# Substitutions in a nanobody directed at a Paenibacillus DNA ligase

The site on this ATP-dependent DNA ligase from Paenibacillus mixes hydrophobic side chains with polar and charged groups, mostly on helix and loops. A binder must cover the former without stripping water from the latter and leaving them unpaired.

Target sequence: MKIKNFKTIDAIILGYRTEPQFGLVLGLHFKTVRYKPVGIVEFGFRVDDKRAFLEIAKQIQTRIDKKTYWIEPMLCCQIQYLERTDQHQLRTTIFKGFLFDKDPENCYWTY

Starting nanobody (VHH): QVQLVESGGGLVQPGRSLRLSCAASGYTISRAFMAWYRQAPGKQRELVASIFRNGATAYADSVKGRFTISRDNGKNTVYLQMNSLKPEDTAVYYCNVIIYEYWGQGTQVTVSS

Predicted complex (target, then binder):
Amino acid sequence: MKIKNFKTIDAIILGYRTEPQFGLVLGLHFKTVRYKPVGIVEFGFRVDDKRAFLEIAKQIQTRIDKKTYWIEPMLCCQIQYLERTDQHQLRTTIFKGFLFDKDPENCYWTY
Amino acid sequence: QVQLVESGGGLVQPGRSLRLSCAASGYTISRAFMAWYRQAPGKQRELVASIFRNGATAYADSVKGRFTISRDNGKNTVYLQMNSLKPEDTAVYYCNVIIYEYWGQGTQVTVSS
Repeated sequence: MKIKNFKTIDAIILGYRTEPQFGLVLGLHFKTVRYKPVGIVEFGFRVDDKRAFLEIAKQIQTRIDKKTYWIEPMLCCQIQYLERTDQHQLRTTIFKGFLFDKDPENCYWTY
Repeated sequence: QVQLVESGGGLVQPGRSLRLSCAASGYTISRAFMAWYRQAPGKQRELVASIFRNGATAYADSVKGRFTISRDNGKNTVYLQMNSLKPEDTAVYYCNVIIYEYWGQGTQVTVSS
């Protein structure tokens, strides 16, 4: 039996989707690429997390592209995840909370 | 423990102004997201104004151009300046960082002729 070792990271919220279920598009900074999409988190939200986020997000929404609602990257969240892929994606992501005092400029892909 | 105390509400005639204050204790509001919400009787609470960590502000369409959110980090206080008040602005006003966590008692604003 494998023991699952979840890790945490602070990520930028780049956008959201509402279908087929609510999810946040996560971003991180790399050495040469900023605001790179690194996955979607769809689990771990408390009852009011979706409503609270959507009210704020509508105020800073920039565009809609392929059912993704993009927003100004001003908000951060803490994410648990199990693994990182070779394509720099986070897998088995769990939302742990918004980080309303975190600077989006300080959310790096850590090795 | 975090405590948010709203003040500055009252009864005013349409077209007048009020300034609401939100004093925080147990939580430092500098460089953090803060927002004002309001709730009229029989209606759901709605987001009115936001101030983001970088100082950018955003507003509900119904209050744009009339309301201004600001903060004084030295006093750990967020303000809502409400100009050109309308009867439709009648509500209890709340400040909050997360709508499901640190709610205060609110402050009543009544706009009536």

All structures and binding outcomes here are computed, and none comes from an experiment. Numbering is sequential along each chain and follows no antibody scheme. The starting nanobody is the first running best, and each variant is built on the running best of the moment.

## Ala32Gly

Binder Ala32, in CDR1, rests against target Asp101. The Ala32Gly variant is predicted to bind about as well as the running best and is not kept. Glycine only grazes target Phe100 and Asp101, so the methyl group appears to contribute little.

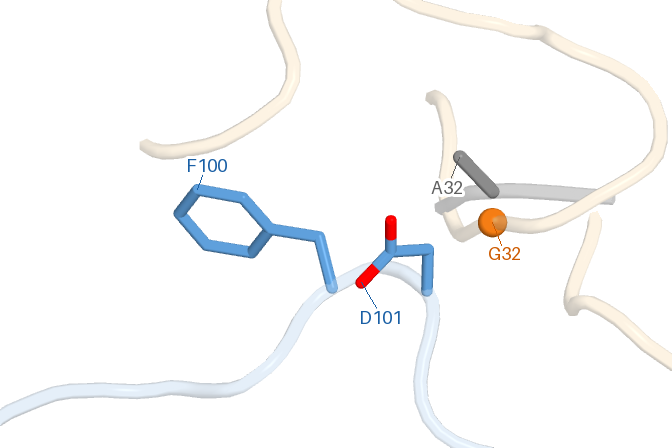
Ala32Gly beside target Phe100 and Asp101, with the old side chain gray, the new one orange and target residues blue. Each close-up shows one of several predicted models, with close polar atoms joined by dashes; only those that persist from model to model count as bonds in the text.

## Phe33Leu and Phe52Leu

Binder Phe33, in CDR1, contacts target Ile56 and Phe100 and shares a backbone hydrogen bond with the latter. Binder Phe52, in CDR2, covers target Ile56, Ile60, Met74 and Leu75. Versus the running best, the double leucine variant is predicted to bind far worse, and it is dropped. It has no reliable modelled placement, and this result alone cannot separate the substitutions.

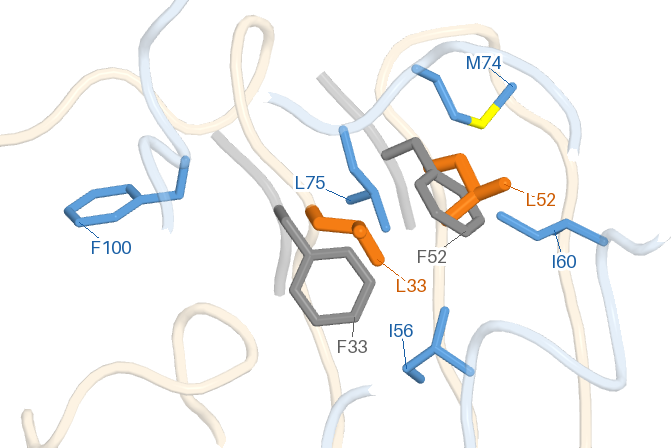
Phe33Leu and Phe52Leu with target Ile56, Ile60, Met74, Leu75 and Phe100.

## Ile98Pro

Binder Ile98, in CDR3, lies against target Phe100. Assessed for binding to the target, the Ile98Pro variant is expected to bind more strongly than the running best, which it replaces. Proline touches the same residue, so the contacts do not explain the gain. Its ring may restrict the loop to a suitable shape.

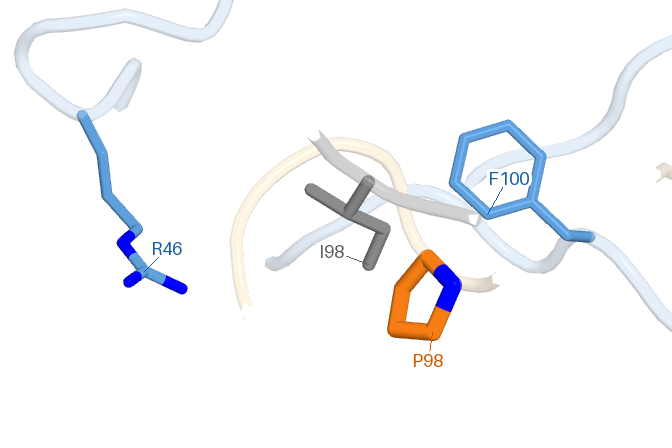
Ile98Pro with target Arg46 and Phe100.

## Ala58Arg

Binder Ala58, in CDR2, contacts target Gln59. With Ala58Arg, predicted binding improves, and the substitution is carried forward with Pro98. Arginine keeps that contact and forms a salt bridge with target Glu72, while binder Ala56 loses its packing against target Met74. The new charge pair probably accounts for the gain.

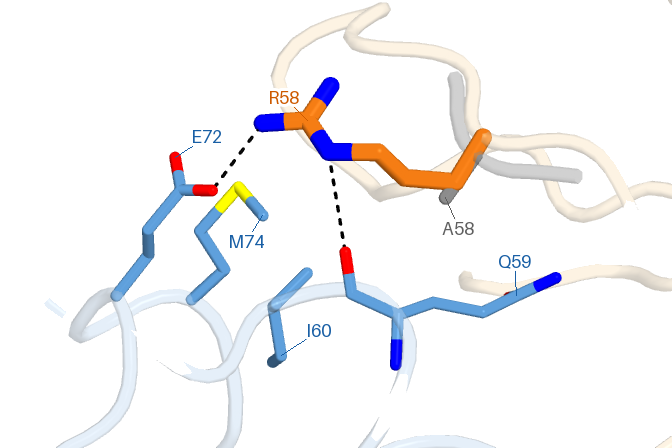
Ala58Arg with target Gln59, Ile60, Glu72 and Met74.

## Phe52Ile and Tyr59Ala

Binder Phe52 sits on the target's hydrophobic patch of Ile56, Ile60, Met74 and Leu75, whereas binder Tyr59, also in CDR2, scarcely reaches target Gln59. The double variant is a far weaker predicted binder than the running best and is discarded. No dependable bound arrangement emerges. Loss of the well-packed Phe52 ring is a plausible cause, but neither substitution is isolated.

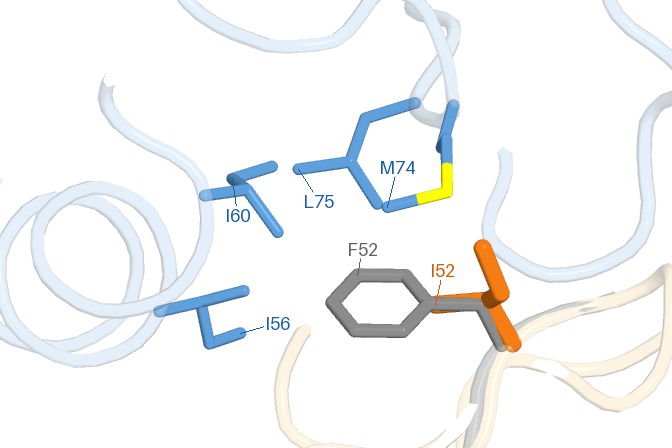
Phe52Ile, superposed on the earlier design's pose, with target Ile56, Ile60, Met74 and Leu75.

## Arg58Phe

Binder Arg58 touches target Gln59 and pairs with target Glu72. Versus the running best, Arg58Phe binds worse in the prediction, so arginine stays. The ring lies against target Gln59 and Ile60 but cannot form a salt bridge. Hydrophobic contact seems an inadequate replacement for the charge pair.

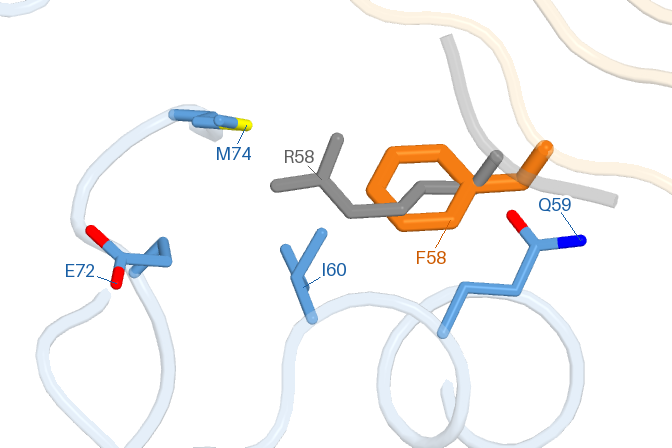
Arg58Phe with target Gln59, Ile60, Glu72 and Met74.

## Arg31Asn

Binder Arg31, in CDR1, makes only marginal contact with target Phe100 and Asp101. The Arg31Asn variant is computed to bind about as strongly as the running best and is not adopted. Asparagine is equally peripheral, which probably explains the tolerance. Elsewhere, binder Ala56 and Ile99 gain contact with target Met74 and Ala52, respectively, and binder Pro98 loses target Phe100.

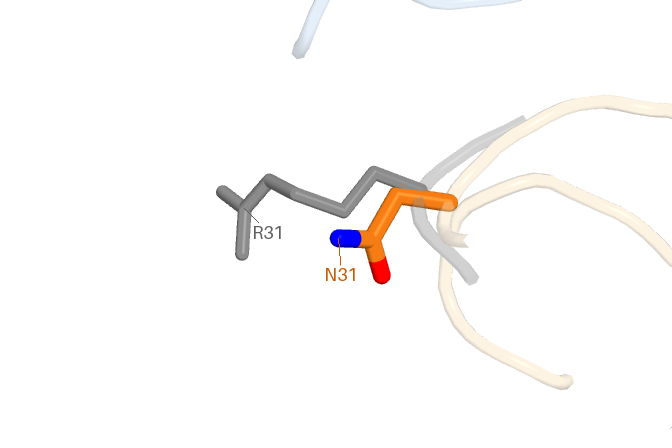
Arg31Asn, with no target residue near enough to be drawn.

## Phe52Trp

This substitution enlarges binder Phe52, which spans target Ile56, Ile60, Met74 and Leu75. Predicted binding is greatly weakened relative to the running best, which stands. Tryptophan remains on the patch but misses target Leu75, and binder Pro98 loses contact with target Ala52. The larger ring probably cannot seat itself as phenylalanine does.

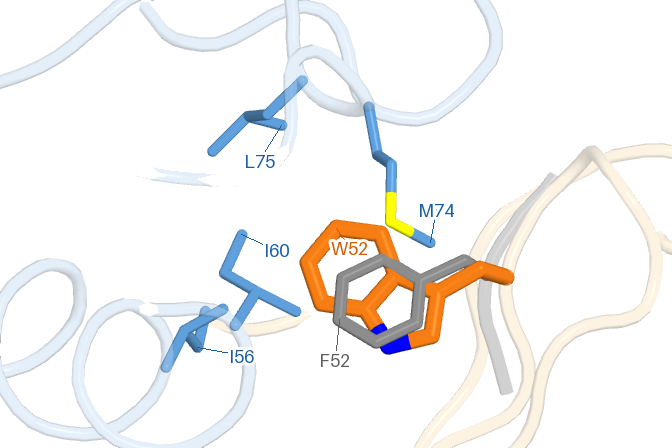
Phe52Trp with target Ile56, Ile60, Met74 and Leu75.

## Ala32Tyr

Binder Ala32 offers only a small side chain to target Asp101. The Ala32Tyr variant is a weaker predicted binder than the running best and is set aside. Tyrosine contacts target Phe100 and Asp101, and binder Ala56 regains target Met74. However, binder Phe33 loses its backbone hydrogen bond to target Phe100, and binder Pro98 leaves target Ala52. The added bulk may hold the backbones apart.

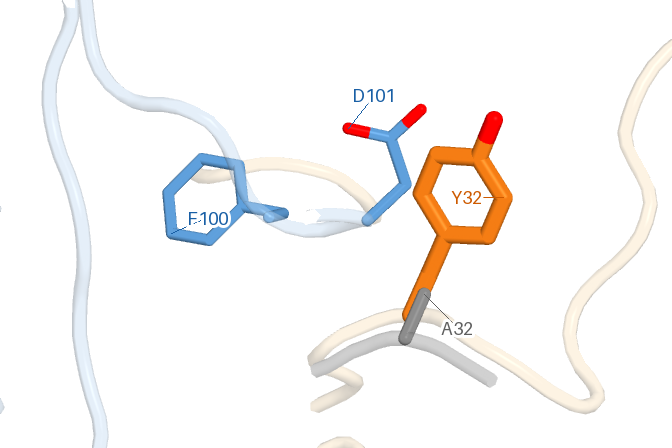
Ala32Tyr with target Phe100 and Asp101.

## Tyr59Trp

Binder Tyr59 just brushes target Gln59. Versus the running best, Tyr59Trp is expected to bind about equally well, and tyrosine is retained. Tryptophan makes the same faint contact, suggesting that a larger ring finds no further surface to cover here.

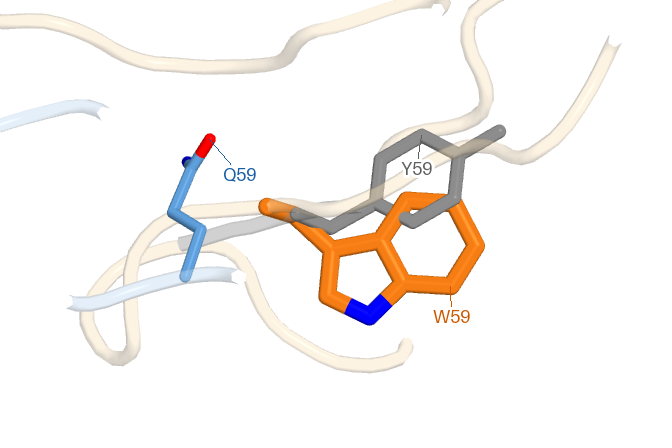
Tyr59Trp with target Gln59.

## Ser50Asn and Asn54Ile

In CDR2, binder Ser50 hydrogen-bonds to target Gln59, and binder Asn54 lies at the fringe of target Met74. The variant carrying both substitutions is modelled as binding far less strongly than the running best and is rejected. Its position on the target is uncertain. Asparagine may not fit where the short serine makes its bond, but either substitution could be responsible.

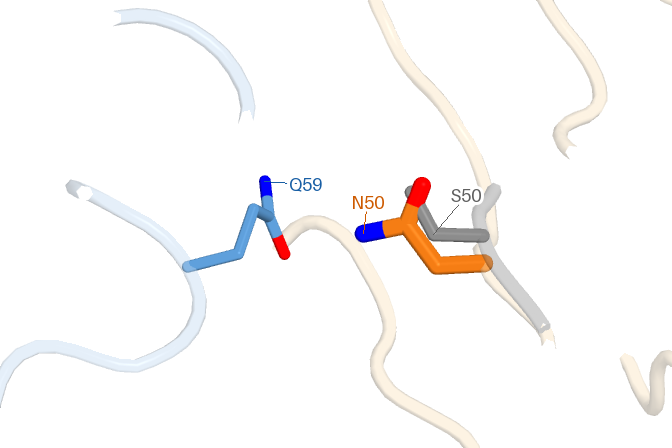
Ser50Asn with target Gln59.

## Phe33Ala

Binder Phe33 presses against target Ile56 and Phe100 and bonds to the Phe100 backbone. With Phe33Ala, predicted binding falls far below that of the running best, so phenylalanine stays. Alanine hardly reaches target Phe100, and both the Ile56 contact and the hydrogen bond disappear. CDR3 contacts also shift: binder Ile99 gains target Ala52 and Phe53, binder Tyr100 gains target Phe100, and binder Pro98 loses target Ala52. A methyl group appears too small to fill this hydrophobic space.

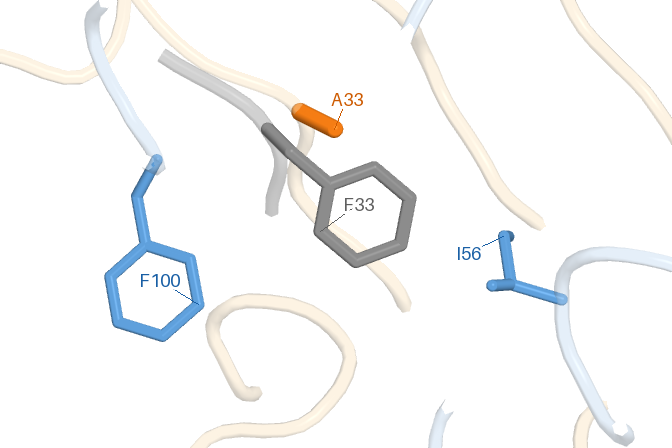
Phe33Ala with target Ile56 and Phe100.

## Phe52Ala

This substitution removes the ring with which binder Phe52 covers target Ile56, Ile60, Met74 and Leu75. The Phe52Ala variant is a far weaker binder than the running best in the prediction and is not kept. It cannot be placed on the target with confidence. Together with the tryptophan result, this suggests that the patch demands a close match in size and shape.

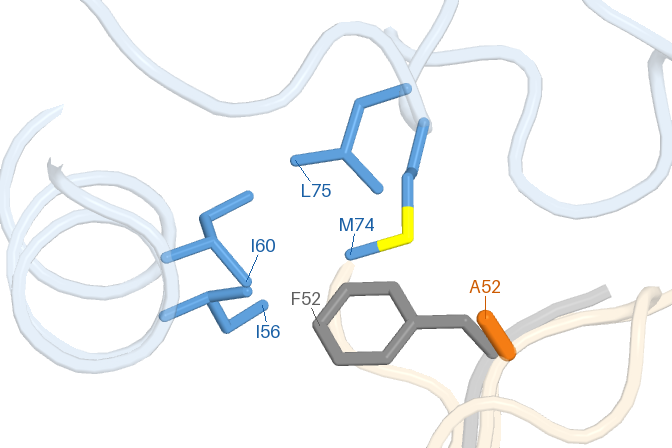
Phe52Ala, superposed on the earlier design's pose, with target Ile56, Ile60, Met74 and Leu75.

## Phe33Leu

Binder Phe33, the partner of target Ile56 and Phe100, now changes to leucine on its own. Versus the running best, Phe33Leu is predicted to bind about equally well, and it is not adopted. Leucine preserves the packing and the backbone hydrogen bond, so hydrophobic bulk seems sufficient without an aromatic ring.

Target Asp101 loses its contact with binder Ala32 and its backbone hydrogen bond with binder Arg53, and binder Ile99 replaces Pro98 against target Ala52, at no evident net cost. The result points to Phe52Leu, alone or in combination, as the liability in the earlier leucine pair, although the background differs.

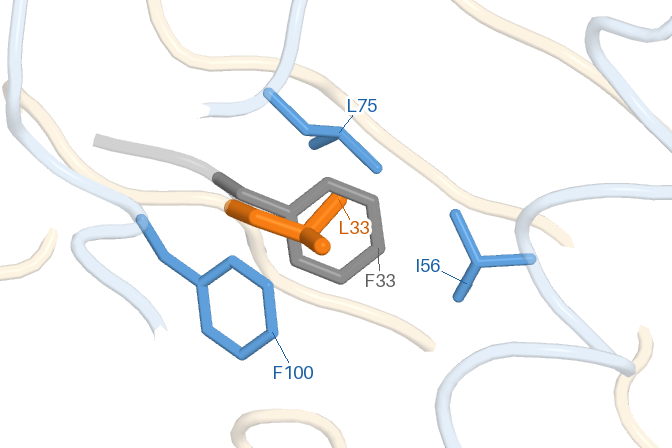
Phe33Leu with target Ile56, Leu75 and Phe100.

## Arg53Lys

Binder Arg53, in CDR2, lies against target Asp103, forms a salt bridge with it and hydrogen-bonds to the backbone of target Asp101. The Arg53Lys variant is computed to bind less strongly than the running best and is dropped. Lysine runs along target Asp101, Lys102 and Asp103 but makes neither polar interaction. Positive charge alone appears insufficient without the reach and geometry of arginine's guanidinium group.

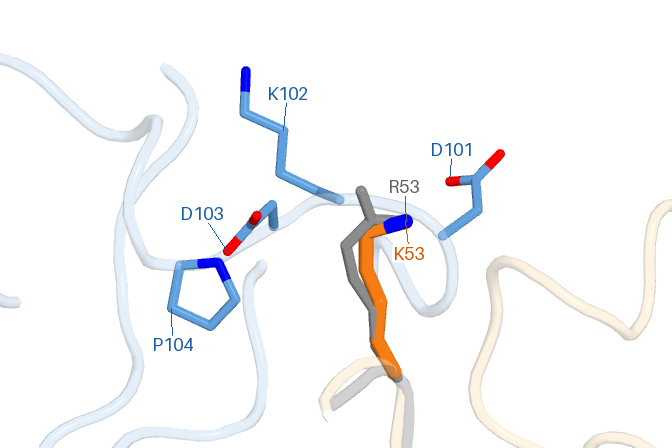
Arg53Lys with target Asp101, Lys102, Asp103 and Pro104.

## Ala32Gly and Ile99Gln

In the running best, binder Ala32 contacts target Asp101, and binder Ile99, in CDR3, contacts target Phe100. With Ala32Gly and Ile99Gln together, predicted binding is greatly improved, and the variant becomes the running best.

Glycine only skims target Phe100 and Asp101. Glutamine settles against target Phe98 and Leu99 and hydrogen-bonds to target Asp101 and the backbone of target Phe100. Binder Tyr27 and Pro98 gain contact with target Asp101 and Phe98, respectively, and binder Leu47 gains a backbone hydrogen bond with target Glu55. Binder Glu101 also no longer sits near the like-charged target Asp48.

The amide plausibly satisfies polar groups that isoleucine cannot, and Ala32Gly alone makes little difference in the starting design. Ile99Gln is never tested alone, however, and glycine may make room for it, so the gain belongs to the pair.

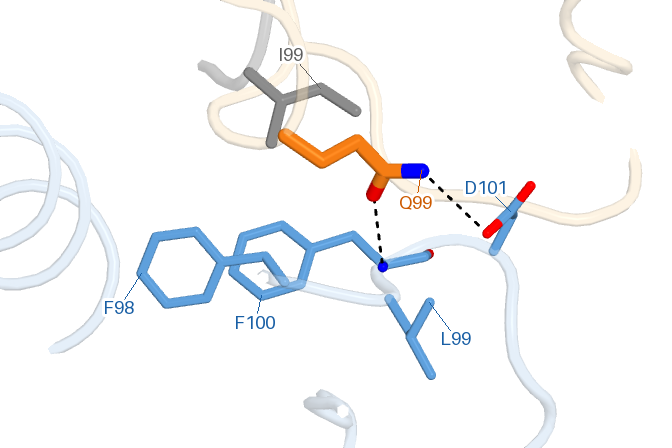
Ile99Gln with target Phe98, Leu99, Phe100 and Asp101.

## The final design

The best design overall carries Ala32Gly, Ala58Arg, Ile98Pro and Ile99Gln. It is predicted to bind far better than the starting nanobody, and its interface is modelled with confidence.

Final sequence: QVQLVESGGGLVQPGRSLRLSCAASGYTISRGFMAWYRQAPGKQRELVASIFRNGATRYADSVKGRFTISRDNGKNTVYLQMNSLKPEDTAVYYCNVPQYEYWGQGTQVTVSS

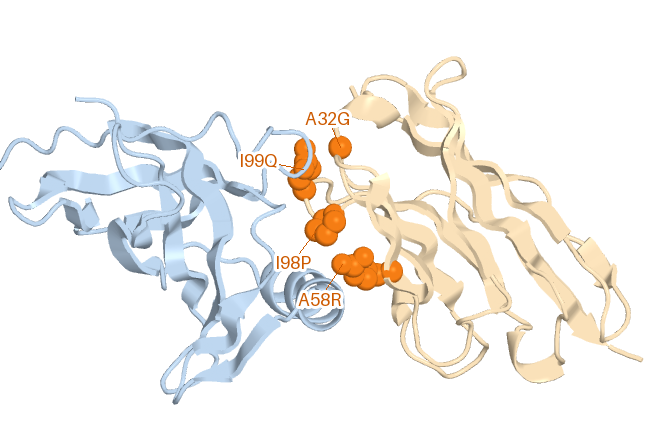
The whole final complex, with the target pale blue, the binder pale orange and side chains that differ from the start as orange spheres.

## What this target wants from a binder

The predictions favor a closely fitted hydrophobic core. Binder position 52 does best with phenylalanine over target Ile56, Ile60, Met74 and Leu75. Binder position 33 needs a substantial hydrophobic side chain, phenylalanine or leucine, with its backbone bonded to target Phe100.

Around this core, they favor binder arginines at 53 and 58, paired with target Asp103 and Glu72, respectively. They also favor binder Pro98, and Gln99 together with Gly32, which places an amide against the target loop bearing Phe100 and Asp101. Binder Ser50, bonded to target Gln59, is prudent to keep, although its role is not isolated. The peripheral binder positions 31 and 59 tolerate the substitutions tried without benefit.

The predictions argue against shrinking or enlarging binder Phe52, truncating Phe33 to alanine, placing a bulky ring at position 32, or giving up either arginine's salt bridge.